Biochemist: The target is a bacterial aspartyl protease: MGITKVPLLVKNPAKPKKVFFAKFLVDSGATHTVVPSTELKKLGIRPQGTEDFLLADGKIISRKVGTALFEYKGIERGAPVLFGEKGDDLLLGIFTLEALGLSLDPLKRKLYKATLRI

The starting nanobody, numbered sequentially like the target, is: QVQLVESGGGLVQAGGSLRLSCTASGYTFDDYIGAWYRQAPGKERELVAAILWSGEKIYADSVKGRFTISRDNTKNTVSLQMDSLKPEDTAVYYCNALRENDGGVSAEDFWGQGTQVTVSS

Structural biologist: All structures and outcomes here are computed predictions, untested by experiment.

Biochemist: The first candidate is E56R+L98F. Binder Glu56 in CDR2 grazes target Leu9, and Leu98 in CDR3 rests on target Pro7 and Lys23. What is the consequence for binding?

Structural biologist: Enhanced binding is predicted, making this the baseline. The pose shifts, Arg56 forms a salt bridge with target Glu71 despite nearby Lys11, and Phe98 adds target Lys5. Its ring may suit the proline and lysine stems, but either mutation could be responsible.

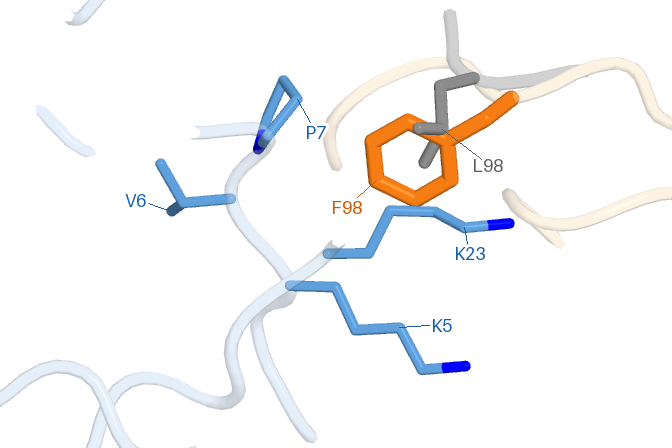
L98F with target Lys5, Pro7 and Lys23, showing the old side chain in gray, the new in orange and the target in blue. In every panel, a dashed line is a polar contact in that particular model; the description keeps to bonds found in a majority of the models.

Biochemist: Binder Trp53 lies against target Pro7 and Lys73, while Gly103 skims target Lys108 and Lys110. Which way does W53M+G103W move binding?

Structural biologist: Downward: predicted binding deteriorates. Trp103 reaches target Tyr72, Leu102, Leu111 and Lys113, but Met53 finds no lasting contact. Losing the broad ring at 53 may outweigh the gain.

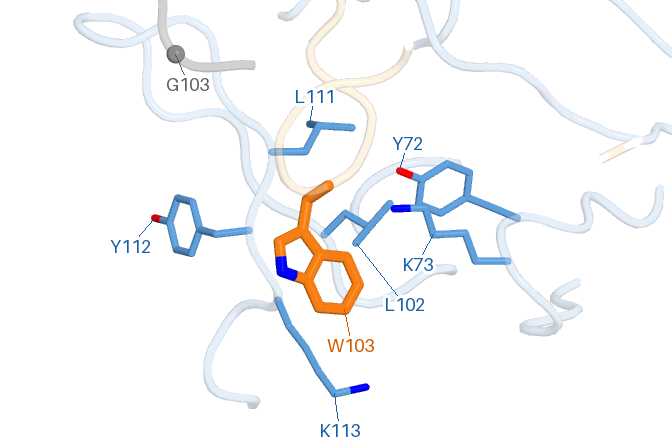
G103W, with the old binder overlaid on the new pose, near target Tyr72, Leu102, Leu111 and Lys113.

Biochemist: Does I33F+W53F affect binding? Ile33 in CDR1 touches target Pro7 and Phe21, sharing that proline with binder Trp53.

Structural biologist: It seems to: modelled binding weakens. Both rings keep the old contacts and add others, but the pose shifts and salt bridges to target Glu71 and Lys18 disappear. The reshaped side chains may seat the binder less well.

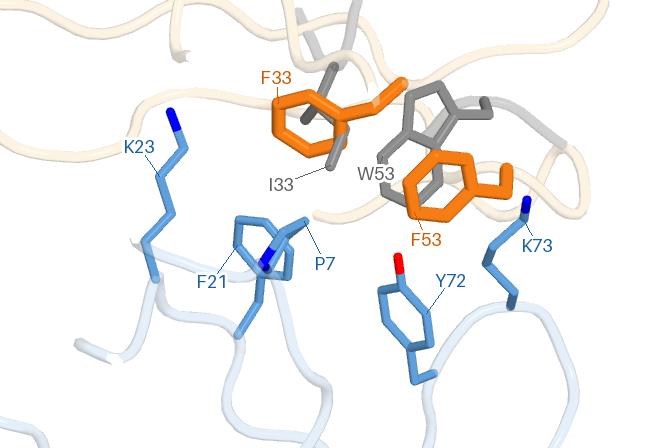
I33F+W53F among target Pro7, Phe21, Lys23, Tyr72 and Lys73.

Biochemist: Binder Phe98 covers target Lys5, Pro7 and Lys23, and binder Asp109 pairs with both lysines. Summarise the effect of F98Q+D109W.

Structural biologist: Greatly reduced binding is predicted, with no reliable pose. Removing the ring and the negative charge together probably leaves that lysine patch poorly matched.

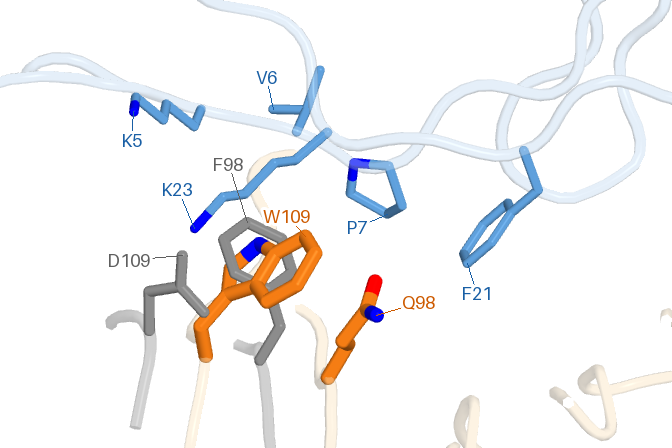
F98Q+D109W with target Lys5, Pro7, Phe21 and Lys23.

Biochemist: And the direction for I58Q+G104A+D109N? Binder Ile58 meets target Leu9 and Val19, Gly104 brushes target Lys108, and Asp109 has those two salt bridges.

Structural biologist: Sharply downward in the prediction, again without a trustworthy pose. Both steep drops remove Asp109, suggesting its charge matters, though neither isolates it.

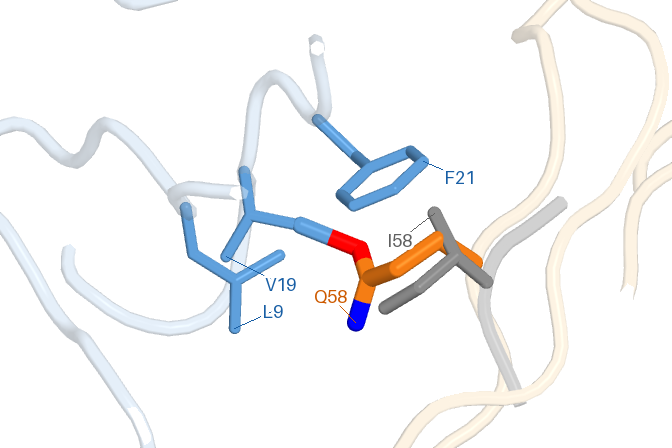
I58Q beside target Leu9, Val19 and Phe21.

Biochemist: Tell me whether R56Y+I58L matters. Binder Arg56 pairs with target Glu71, and Ile58 sits on target Leu9 and Val19.

Structural biologist: It seems to: predicted binding weakens. Tyr56 only grazes target Leu9, while Leu58 contacts target Val19 and Phe21, and binder Ala50 loses that phenylalanine. The rearranged CDR2 may fit less well.

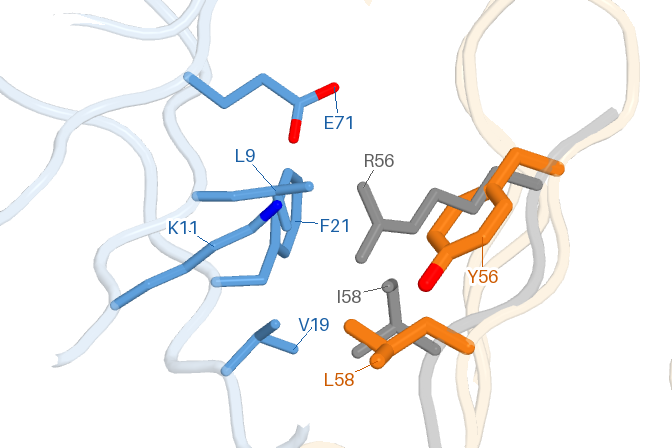
R56Y+I58L with target Leu9, Val19, Phe21 and Glu71.

Biochemist: What follows from I33L+R56G, given Ile33 on target Pro7 and Phe21, and Arg56 paired with target Glu71?

Structural biologist: Essentially unaltered binding is predicted, so the baseline stays. Leu33 keeps both contacts, and Gly56 has no stable partner. In the shifted pose, binder Asp31 pairs with target Lys73, perhaps compensating. The Arg56 salt bridge looks dispensable.

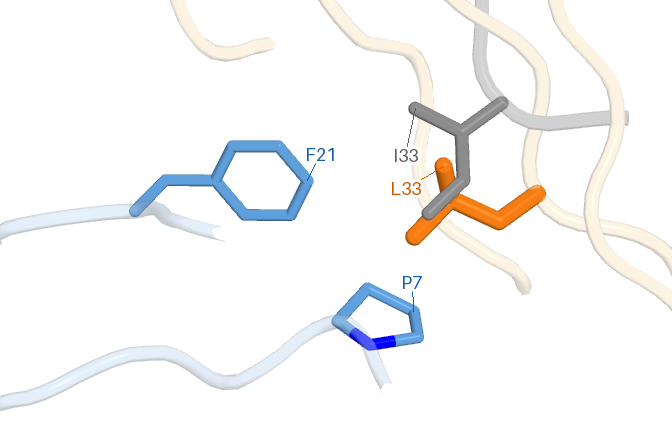
I33L against target Pro7 and Phe21.

Biochemist: Binder Glu100 contacts target Pro7, hydrogen-bonds to Tyr72 and pairs with Lys73. Binder Asp102 pairs with target Lys110. Where does E100F+D102A take binding?

Structural biologist: Steeply downward, as modelled, and no dependable pose emerges. Presumably two salt bridges are lost with nothing to replace them in this version of CDR3.

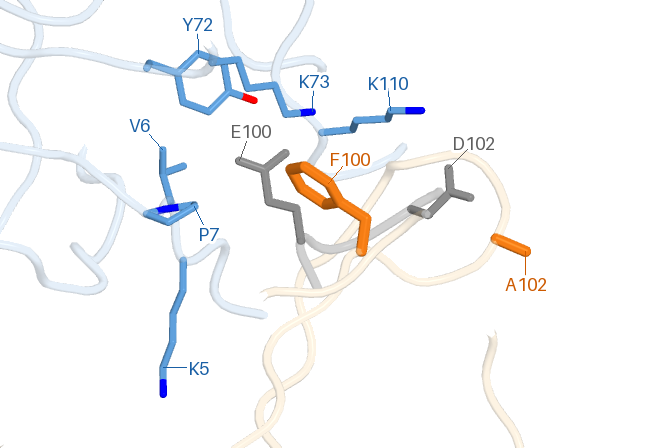
E100F+D102A overlaid on the earlier design's pose, with target Pro7, Tyr72, Lys73 and Lys110.

Biochemist: Does L52I+A107S change anything? Binder Leu52 leans on target Phe21, and Ala107 has no stable contact in the baseline.

Structural biologist: It seems to: predicted binding improves, and both mutations carry forward. Ile52 adds target Leu9. Ser107 hydrogen-bonds to the backbone of target Lys5 and pairs backbone to backbone with target Ile3. Binder Trp53 also spreads onto target Leu8, Leu9 and Glu71. Closer packing and a hydroxyl at the strand edge could both help.

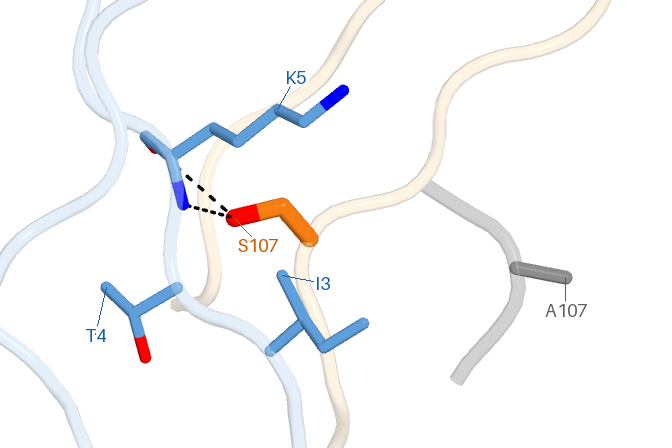
A107S, with the old binder overlaid on the new pose, beside target Ile3, Thr4 and Lys5.

Biochemist: Summarise F98D+N101Q+D102E. Phe98 covers target Lys5, Pro7 and Lys23, Asn101 bonds to the target backbone at Lys108 and Arg109, and Asp102 now just brushes target Lys110.

Structural biologist: Reduced binding is expected. Asp98 forms a salt bridge with target Lys23 but gives up Lys5 and Pro7, while Gln101 and Glu102 contact target Lys110. Charge may be a poor substitute for the ring's packing, though all three mutations could contribute.

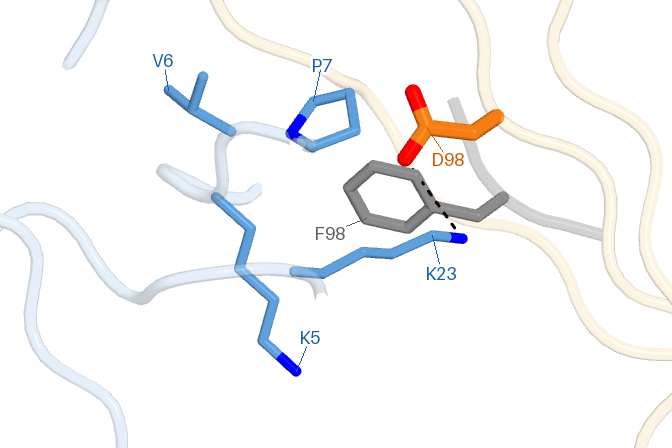
F98D near target Lys5, Pro7 and Lys23.

Biochemist: Which direction for E100F+D102A+V105F? Glu100 still engages target Pro7, Tyr72 and Lys73, Asp102 skims target Lys110, and Val105 has no consistent partner.

Structural biologist: Upward: predicted binding improves, giving a new baseline. Phe100 lies on target Thr4, Val6, Pro7, Tyr72 and Leu102, with Ala102 grazing the last two. Phe105 nestles among target Val26, Leu97, Leu102 and Leu104, and makes a backbone hydrogen bond to Thr4.

E100F+D102A fares badly without V105F, so Phe105 plausibly anchors the loop in a hydrophobic arrangement that no longer needs the acids. However, L52I+A107S is now present too and may contribute.

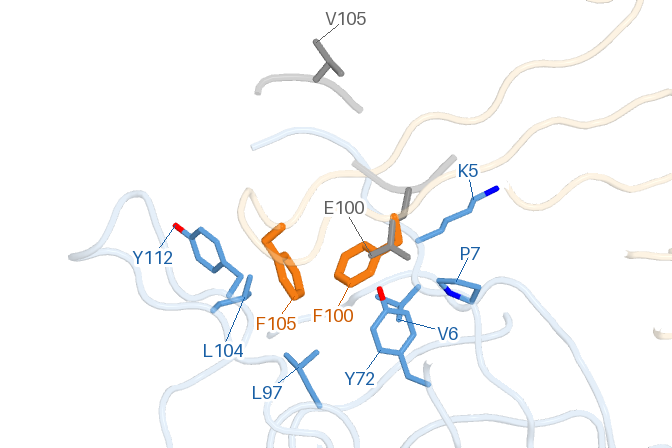
E100F+V105F with target Val6, Pro7, Tyr72, Leu97 and Leu104.

Biochemist: Does F29L+Y32F+R99L affect binding? Binder Phe29 and Tyr32 in CDR1, and Arg99 in CDR3, make no sustained target contact.

Structural biologist: It seems to: computed binding weakens. The replacements make none either, but binder Phe98 loses target Lys23, and Phe100 loses target Thr4 and Val6. An indirect effect on loop shape is plausible.

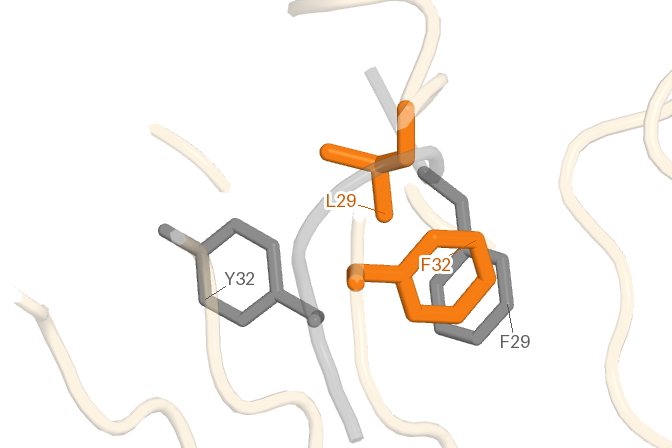
F29L+Y32F, with no target residue near enough to draw.

Biochemist: Binder Ile58 now rests on target Phe21, while Arg99 lacks a target partner. What is the consequence of I58V+R99L?

Structural biologist: Reduced binding is predicted. Val58 keeps its contact and Leu99 gains none, but the pose shifts and binder Phe100 leaves target Thr4, Val6 and Leu102. Both R99L candidates disturb Phe100, hinting that Arg99 supports the loop.

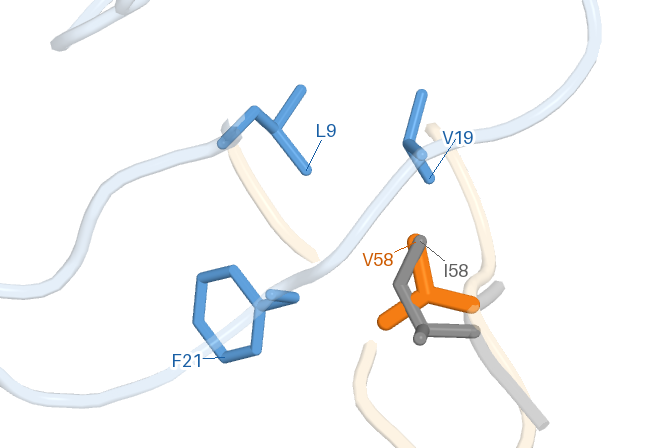
I58V with target Leu9, Val19 and Phe21.

Biochemist: Give me the direction for A102T+G103Y. Ala102 lightly touches target Tyr72 and Leu102, and Gly103 brushes target Arg109.

Structural biologist: Downward: modelled binding deteriorates. Thr102 holds no contact, Tyr103 merely skims target Tyr112 and Lys113, and binder Phe100 loses target Thr4, Val6 and Tyr72. Larger residues here may pull that ring out of place.

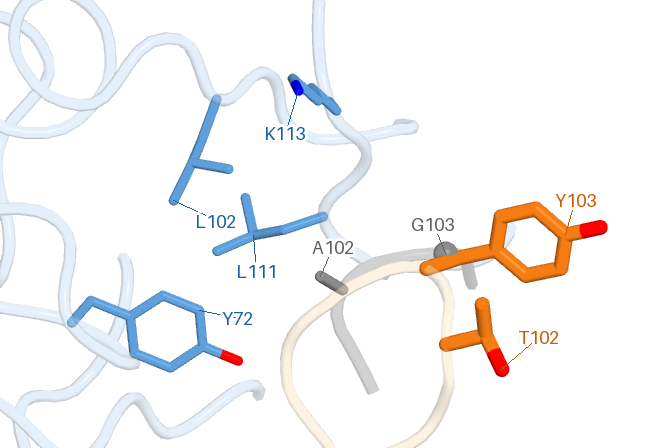
A102T+G103Y near target Tyr72, Leu102, Leu111 and Lys113.

Biochemist: Does D30K+I58V alter binding? Binder Asp30 has no regular target contact, and Ile58 touches target Phe21.

Structural biologist: It doesn't appear to in the prediction, so the baseline stands. Lys30 stays unengaged and Val58 retains target Phe21. Valine seems tolerated, which points further toward R99L as the earlier problem.

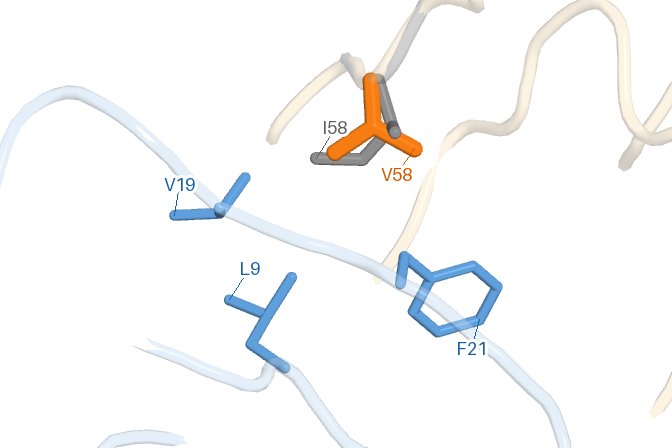
I58V beside target Leu9, Val19 and Phe21.

Biochemist: Summarise I58V+G104I, where Ile58 meets target Phe21 and binder Gly104 has no settled contact.

Structural biologist: Predicted binding is about the same, and the baseline is kept. Val58 again reaches target Phe21, while Ile104 finds no partner, so its bulk apparently adds little.

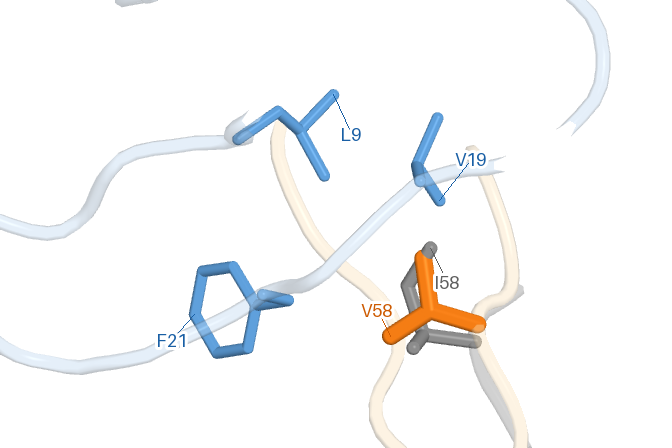
I58V alongside target Leu9, Val19 and Phe21.

Biochemist: Which design comes out best overall?

Structural biologist: The one carrying L52I+E56R+L98F+E100F+D102A+V105F+A107S, predicted to bind far better than the start, with a confidently modelled interface: QVQLVESGGGLVQAGGSLRLSCTASGYTFDDYIGAWYRQAPGKERELVAAIIWSGRKIYADSVKGRFTISRDNTKNTVSLQMDSLKPEDTAVYYCNAFRFNAGGFSSEDFWGQGTQVTVSS

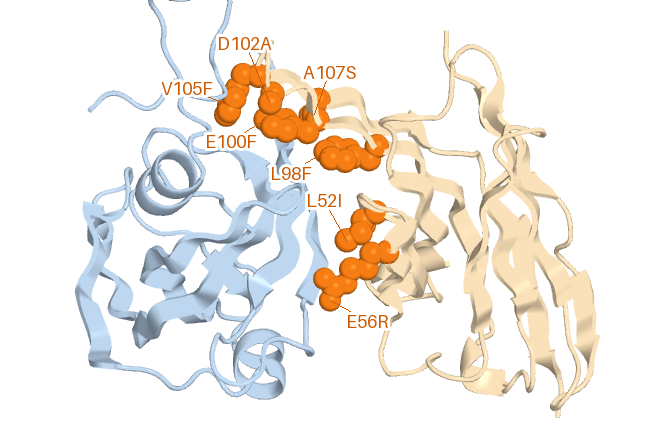
The final complex, with the target pale blue, the binder pale orange and side chains that differ from the start as orange spheres.

Biochemist: What does this target want from a binder?

Structural biologist: The predictions favor aromatic packing from CDR3: Phe98 over target Pro7 and its neighboring lysines, and Phe100 together with Phe105 on the hydrophobic surface around target Leu102. They also favor Trp53 against target Pro7 to Leu9 and Glu71 to Lys73, and aliphatic residues at binder 33, 52 and 58 around target Phe21. Polar contacts complete the fit, with Asp109 bridging target Lys5 and Lys23, Asn96 bonding to target Lys23, and Ser107 to the target backbone.

Because the mutations come in groups, individual roles remain inferences. Still, the predictions argue against removing the charge at binder 109, replacing Trp53 or Phe98, enlarging Gly103, or dropping the acids at 100 and 102 without an anchor like Phe105. They also favor keeping binder Arg99, even though it has no lasting contact with the target.